The target is a transcriptional regulator of the AcrR family from Mycobacteriaceae, possibly shown here as only one domain of the full protein. Regulators of this family typically bind DNA through a helical domain near the start of the chain.

Target sequence: MCDAAIALLAQDGPRGLSHLKVDRRAGVPDGTTSFYYRTRAALLRGVADQLIRYDAEAFTEAFKDAPTSSGEVIADVLARQILSIREEPQFSRTRARLELTMLATGDPDLAAGFEEMDVSFRALVGQFVLALQSGDVDPAILDEQATVLLAYLGGLIFAFANGSPQVMTRQDIARQMRAVIVGVAAERLGTH

The binder is a nanobody, a single antibody domain that reaches its target mainly through three loops, CDR1, CDR2 and CDR3. Residues are numbered sequentially along each chain shown.

Starting nanobody: QVKLEESGGGSVQTGGSLRLTCAASGRTDIPSAVGWFRQAPGKEREFVSGIYLRVDRTGYADSVKGRFTISRDNAKNTVDLQMNSLKPEDTAIYYCAAAIIVSRMGSAESYDYWGQGTQVTVSS

Structures and outcomes alike were computed, never measured, so whether any of these designs really binds is unknown.

The site on the target is mostly helical. Its middle is greasy, with A56, F59, F63, M117, F121 and L124, while charged residues such as D49 and E116 lie around it. In the starting model, the nanobody's CDR3 covered that middle: I100 lay against F63, T68 and L124, and I101 against A56, F59, M117, F121 and L124. R104 formed a salt bridge with the target's D49. From CDR2, Y52 hydrogen-bonded to E116, and from CDR1, S32 rested on A123. Each mutant below was built on the best design so far, the incumbent.

The first mutant carried three CDR3 substitutions, I100P + I101F + S103I. It ranked far lower than the starting design, which remained the incumbent. I100 and I101 had filled the greasy middle, while S103 only skimmed I52 and E116. The mutant could not be placed reliably on the target, so there are no new contacts to read. Proline's stiffness and phenylalanine's bulk may both have disturbed a close fit, but the three changes cannot be separated.

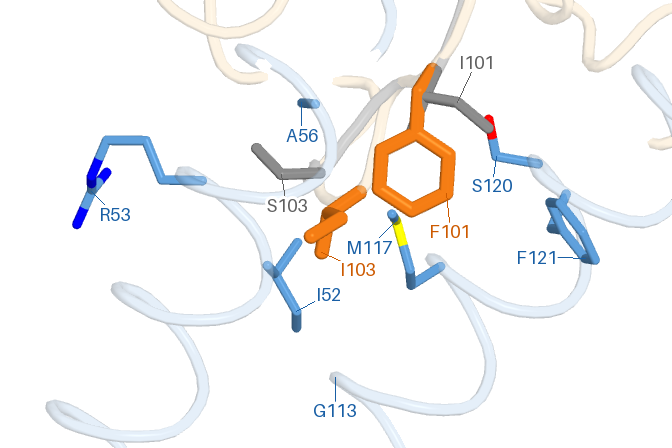
Close-up of I101F and S103I laid onto the earlier design's pose, with the old side chains in gray, the new ones in orange and target residues including I52, M117 and F121 in blue. These views use one predicted model apiece and draw its polar contacts as dashes; only those that persist from model to model count as bonds in the text.

Next came R54S + I101L, one substitution in CDR2 and one in CDR3. This mutant ranked about level with the incumbent and did not replace it. R54 had lain against G126; S54 kept that contact and used its side chain to hydrogen-bond to the backbone of A123. L101 held all the contacts of I101 and added S120. Leucine and isoleucine are similar in size and greasiness, which probably explains why so little moved.

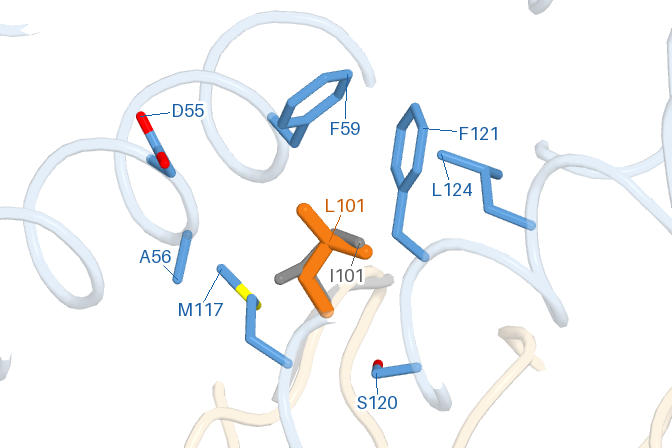
Close-up of I101L with target residues including A56, F59, M117 and F121.

The following mutant, S32Y + S103F, put an aromatic ring into CDR1 and another into CDR3. It ranked far lower, and the incumbent stood. Both serines had made small contacts, S32 with A123 and S103 in passing with I52 and E116. No dependable placement came out for the mutant. Two large rings in place of two small side chains may simply have needed more room than there was.

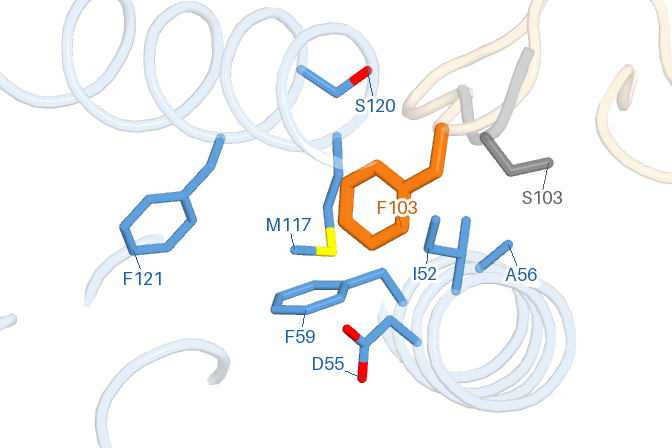
Close-up of S103F with target residues including I52, A56, M117 and F121.

D29A + P31I + I101L then changed two CDR1 positions and brought back the leucine in CDR3. The mutant ranked far higher and became the new incumbent. D29 had grazed T68, S69 and Q127; A29 sat loosely among S69, I74, L124, Q127, F128 and A131. P31 had touched nothing steadily, whereas the backbone of I31 hydrogen-bonded to Q127, as did that of T28. R27 also gained a side-chain hydrogen bond to the backbone of F63. The salt bridge from R104 to D49 was lost, so the gain came in spite of that. Taking a negative charge away from largely nonpolar surroundings may have helped, though the three substitutions arrived together.

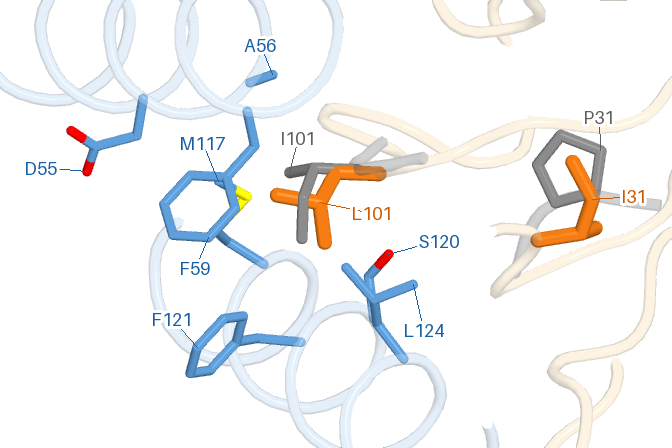
Close-up of P31I and I101L with target residues including A56, F59, F121 and L124.

A29D + I31L put the aspartate back and exchanged one greasy side chain for another beside it. This mutant ranked far lower, leaving the incumbent in place. The neighbors of A29 and the backbone hydrogen bond of I31 to Q127 could not be followed, because the mutant had no trustworthy placement. The returning charge is a plausible cause, but this pair alone could not clear leucine of blame.

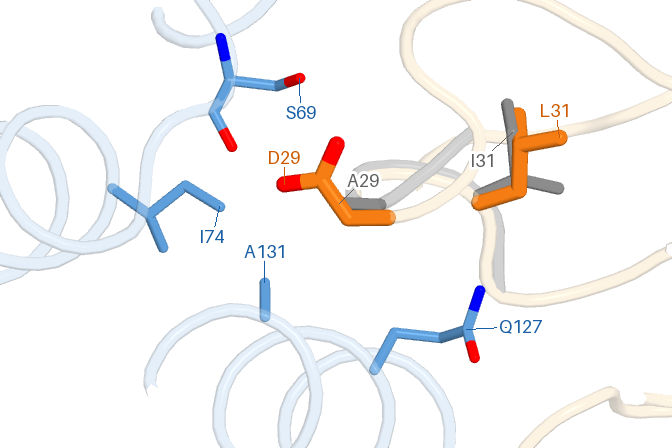
Close-up of A29D and I31L laid onto the earlier design's pose, with target residues S69, I74, Q127 and A131.

I31L was tried again, this time with R54S in CDR2. The mutant ranked higher and was carried forward. The backbone of L31 kept the hydrogen bond to Q127. R54 had packed against G126 and Q127 and hydrogen-bonded to Q127; S54 stayed on G126 and its side chain hydrogen-bonded to the backbone of A123 instead. S32 also came to rest on S120. A short polar side chain seems to suit this close approach to the helix, and leucine at 31 was evidently acceptable here, which shifts suspicion for the previous result toward D29.

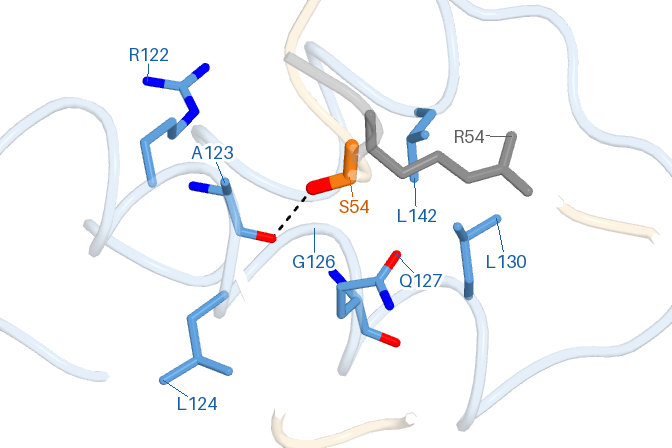
Close-up of R54S with target residues including A123, G126 and Q127.

R104M + Y113I worked at the far end of CDR3. The mutant ranked far lower, so the incumbent was kept. R104 had been packed against the target's R45, a residue of like charge, and Y113 had only brushed T60. Removing a positive charge from beside another might have been expected to help, so the contacts do not explain this result, and the mutant's own placement was too uncertain to add anything.

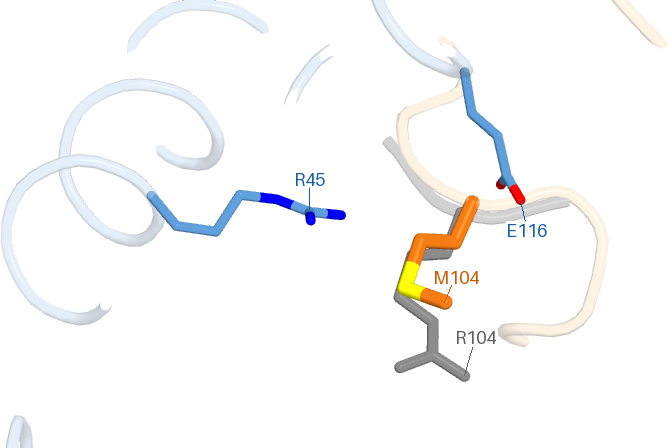
Close-up of R104M laid onto the earlier design's pose, with target residues R45 and E116.

L101I + S103V made two CDR3 positions branched and greasy. The mutant ranked lower, and the incumbent stayed. L101 had touched I52, D55, S120, F121 and L124; I101 shifted to A56, F59, M117, F121 and L124. S103 had hydrogen-bonded to R45 through its backbone and packed on M117, while V103 kept only a contact with I52. The loss of that polar link may have contributed, but either substitution could be responsible.

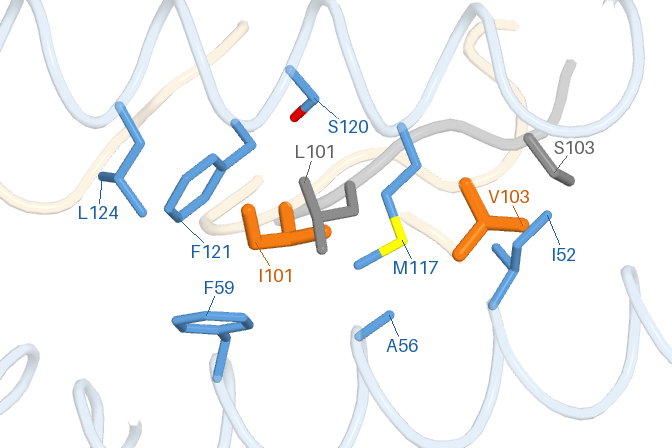
Close-up of L101I and S103V with target residues including I52, F59, M117 and F121.

R27I + S103E removed a positive charge from CDR1 and added a negative one to CDR3. This mutant ranked higher and became the incumbent. R27 had hydrogen-bonded through its side chain to the backbones of F63, K64 and A66; I27 gave those up and packed on F63, T68 and S69. E103 formed a salt bridge with the target's R53 and lay against D49, I52 and M117. Pairing opposite charges is a reasonable explanation, though the share owed to I27 is unknown.

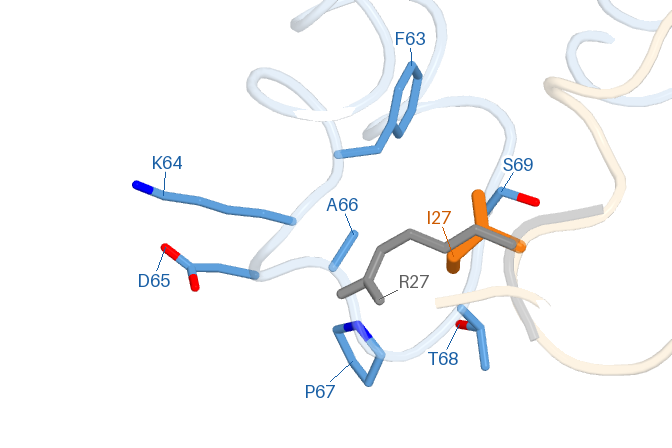
Close-up of R27I with target residues including F63, A66, T68 and S69.

I100M + L101V altered the two greasy neighbors in CDR3. It ranked far lower than the incumbent, which was retained. I100 had rested on A56 and F59, and L101 had spanned I52, D55, S120, F121 and L124 while its backbone hydrogen-bonded to R53. The mutant could not be positioned with any certainty. Changed side-chain size at two adjoining buried positions may have upset the packing.

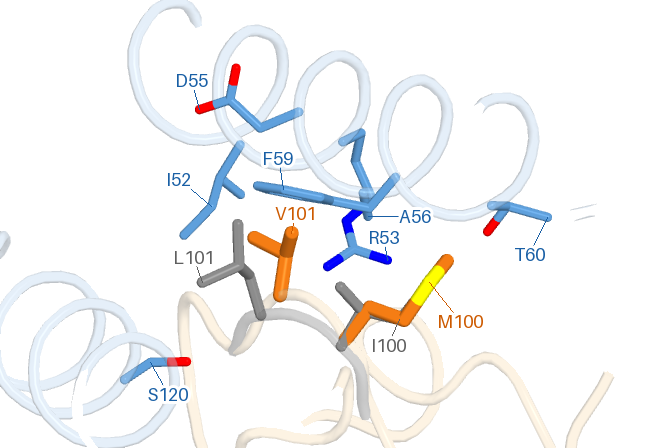
Close-up of I100M and L101V laid onto the earlier design's pose, with target residues including I52, A56, F59 and S120.

I100V + L101M reversed the sizes, with the smaller side chain first. Again the mutant ranked far lower, and the incumbent did not change. This time the complex could be read: V100 still touched A56 and F59, but M101 lost I52, D55 and the backbone hydrogen bond to R53. In CDR1, L31 also lost its backbone hydrogen bond to Q127. Methionine's longer, more flexible chain may fit less well at 101.

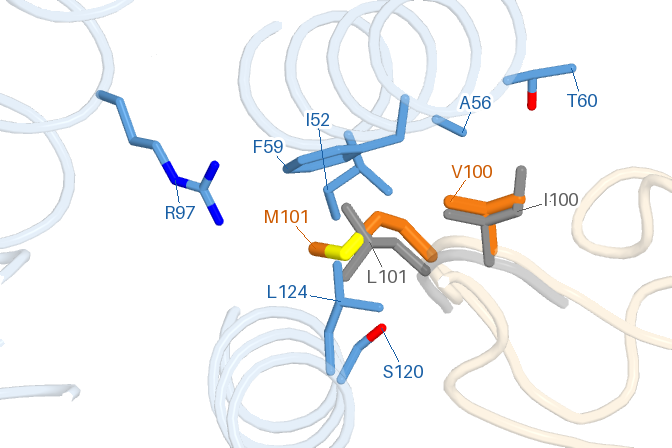
Close-up of I100V and L101M with target residues including I52, A56, F59 and L124.

L31M + S32K moved to CDR1. The mutant ranked far lower and was set aside. The backbone of L31 had hydrogen-bonded to Q127, while S32 had hydrogen-bonded to S120 and packed on S120, A123 and L124. Nothing reliable replaced those contacts in the model. A long, charged lysine among small and greasy residues is the likelier problem, but methionine was not tested apart from it.

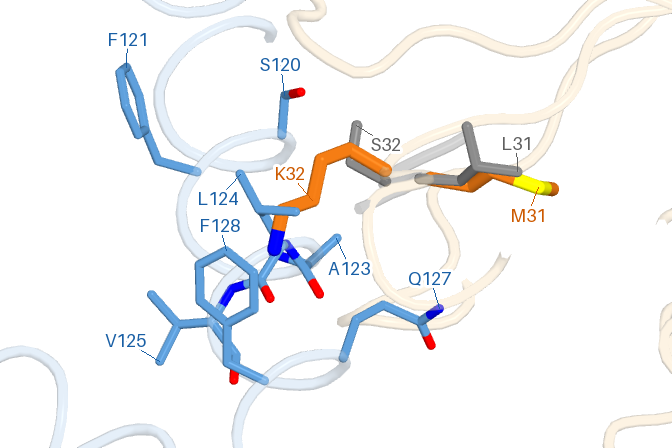
Close-up of L31M and S32K laid onto the earlier design's pose, with target residues including S120, A123, L124 and Q127.

I27R + L101I restored two earlier residues together. This mutant ranked far lower, so the incumbent held. R27 recovered its side-chain hydrogen bonds to the backbones of F63, K64 and A66, yet that did not rescue the design. I101 lost I52, D55, L124 and the backbone hydrogen bond to R53, and E103 no longer packed on D49. The poorer contacts at 101 may account for part of the drop.

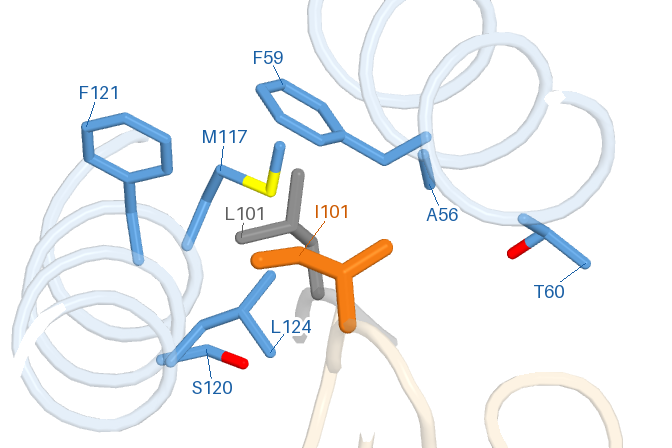
Close-up of L101I with target residues including A56, F59, M117 and F121.

L31Y + L101M paired a CDR1 ring with the CDR3 methionine seen before. The mutant ranked far lower, and the incumbent survived. It put at risk the Q127 hydrogen bond from the backbone of L31 and the broad greasy contact of L101, and no firm placement emerged to show what became of either. Tyrosine's size and polarity may not have suited position 31, but the methionine confuses the picture.

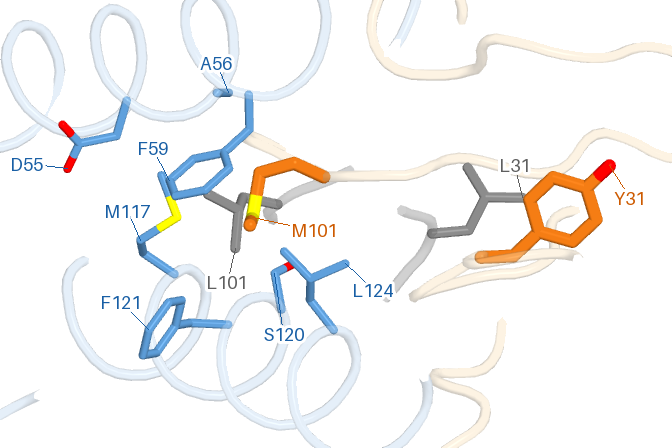
Close-up of L31Y and L101M with target residues including D55, F59, M117 and F121.

S32W + Y52N + S54N changed CDR1 once and CDR2 twice. It ranked far lower, with no change of incumbent. S32 had sat closely on S120, A123 and L124. Y52 had used its side chain to hydrogen-bond to the backbone of E116 while packing on V119, S120 and A123, and S54 had hydrogen-bonded in the same way to the backbone of A123. The mutant's position on the target was unclear. Tryptophan's bulk and the loss of tyrosine's ring are both credible causes.

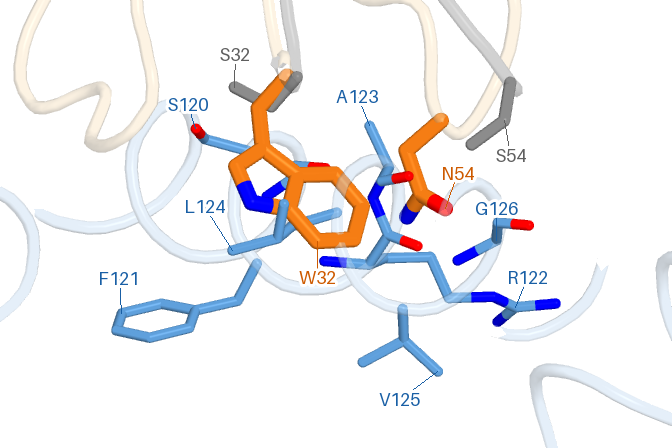
Close-up of S32W and S54N laid onto the earlier design's pose, with target residues including S120, A123, L124 and G126.

L31F + G106D joined a CDR1 ring to a new negative charge in CDR3. The mutant ranked lower, so the incumbent remained. F31 preserved the backbone hydrogen bond to Q127, and neither G106 nor D106 touched the target steadily. T28 lost its own backbone hydrogen bond to Q127, and L101 lost D55. These small losses fit the direction of the result but do not establish its cause.

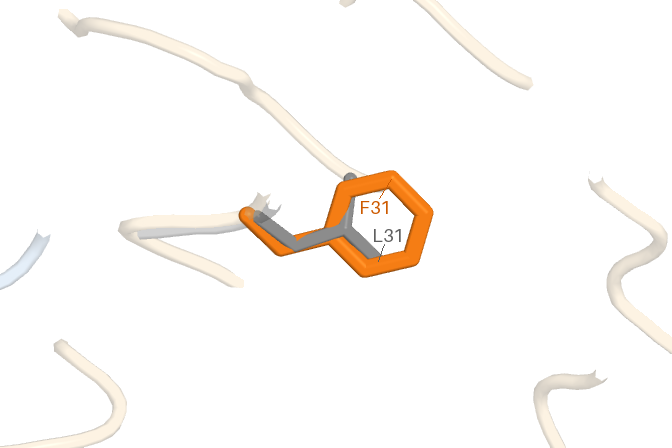
Close-up of L31F, with no target residue close enough to be drawn.

The best design overall was therefore the R27I + S103E mutant, which also carried D29A, P31L, R54S and I101L relative to the start. It ranked far higher than the starting design, and its interface was predicted with confidence.

Best design: QVKLEESGGGSVQTGGSLRLTCAASGITAILSAVGWFRQAPGKEREFVSGIYLSVDRTGYADSVKGRFTISRDNAKNTVDLQMNSLKPEDTAIYYCAAAILVERMGSAESYDYWGQGTQVTVSS

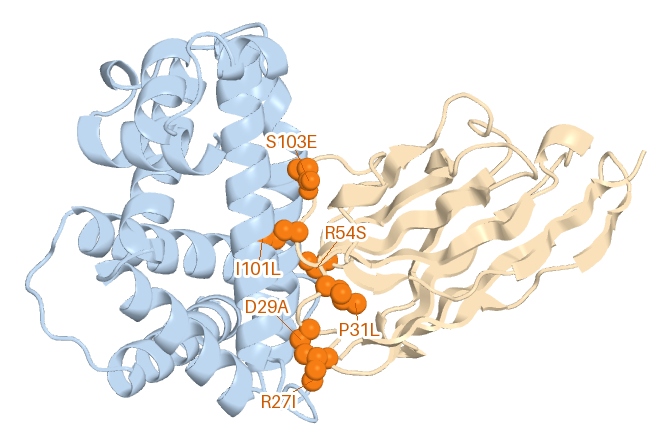
The whole final complex, with the target in pale blue, the binder in pale orange and the side chains that differ from the start as orange spheres.

What did the predictions favor against this target? In CDR3, they favored a greasy pair, I100 and L101, over the helices around A56, F59, F121 and L124. Every replacement tried at 100 (proline, methionine, valine) came in a mutant that ranked far lower. At 101, isoleucine was workable at the start, but in later designs leucine looked the safer choice over isoleucine, valine or methionine. Beside them, a negative charge at 103 could pair with the target's R53, whereas greasy replacements there appeared only in mutants that ranked lower. R104 is worth keeping, though its benefit is poorly explained.

In CDR1, the predictions favored a small, uncharged residue at 29 and a greasy one at 27, where isoleucine outlasted arginine. Position 31 took isoleucine or leucine, with its backbone reaching Q127; methionine, tyrosine and phenylalanine fared worse, always in company. Position 32 appeared to want a small serine against S120 and A123, not a ring or a lysine. In CDR2, Y52 offered both a ring and a hydrogen bond to the backbone of E116, and S54 a compact polar contact with the backbone of A123.

The things to avoid, then, were bulk where the loops lie close to the helix, an aspartate at 29, and disruption of the greasy CDR3 pair. Because substitutions always came in groups, these are predicted preferences, not proven rules, and testing them one at a time would show which matter most.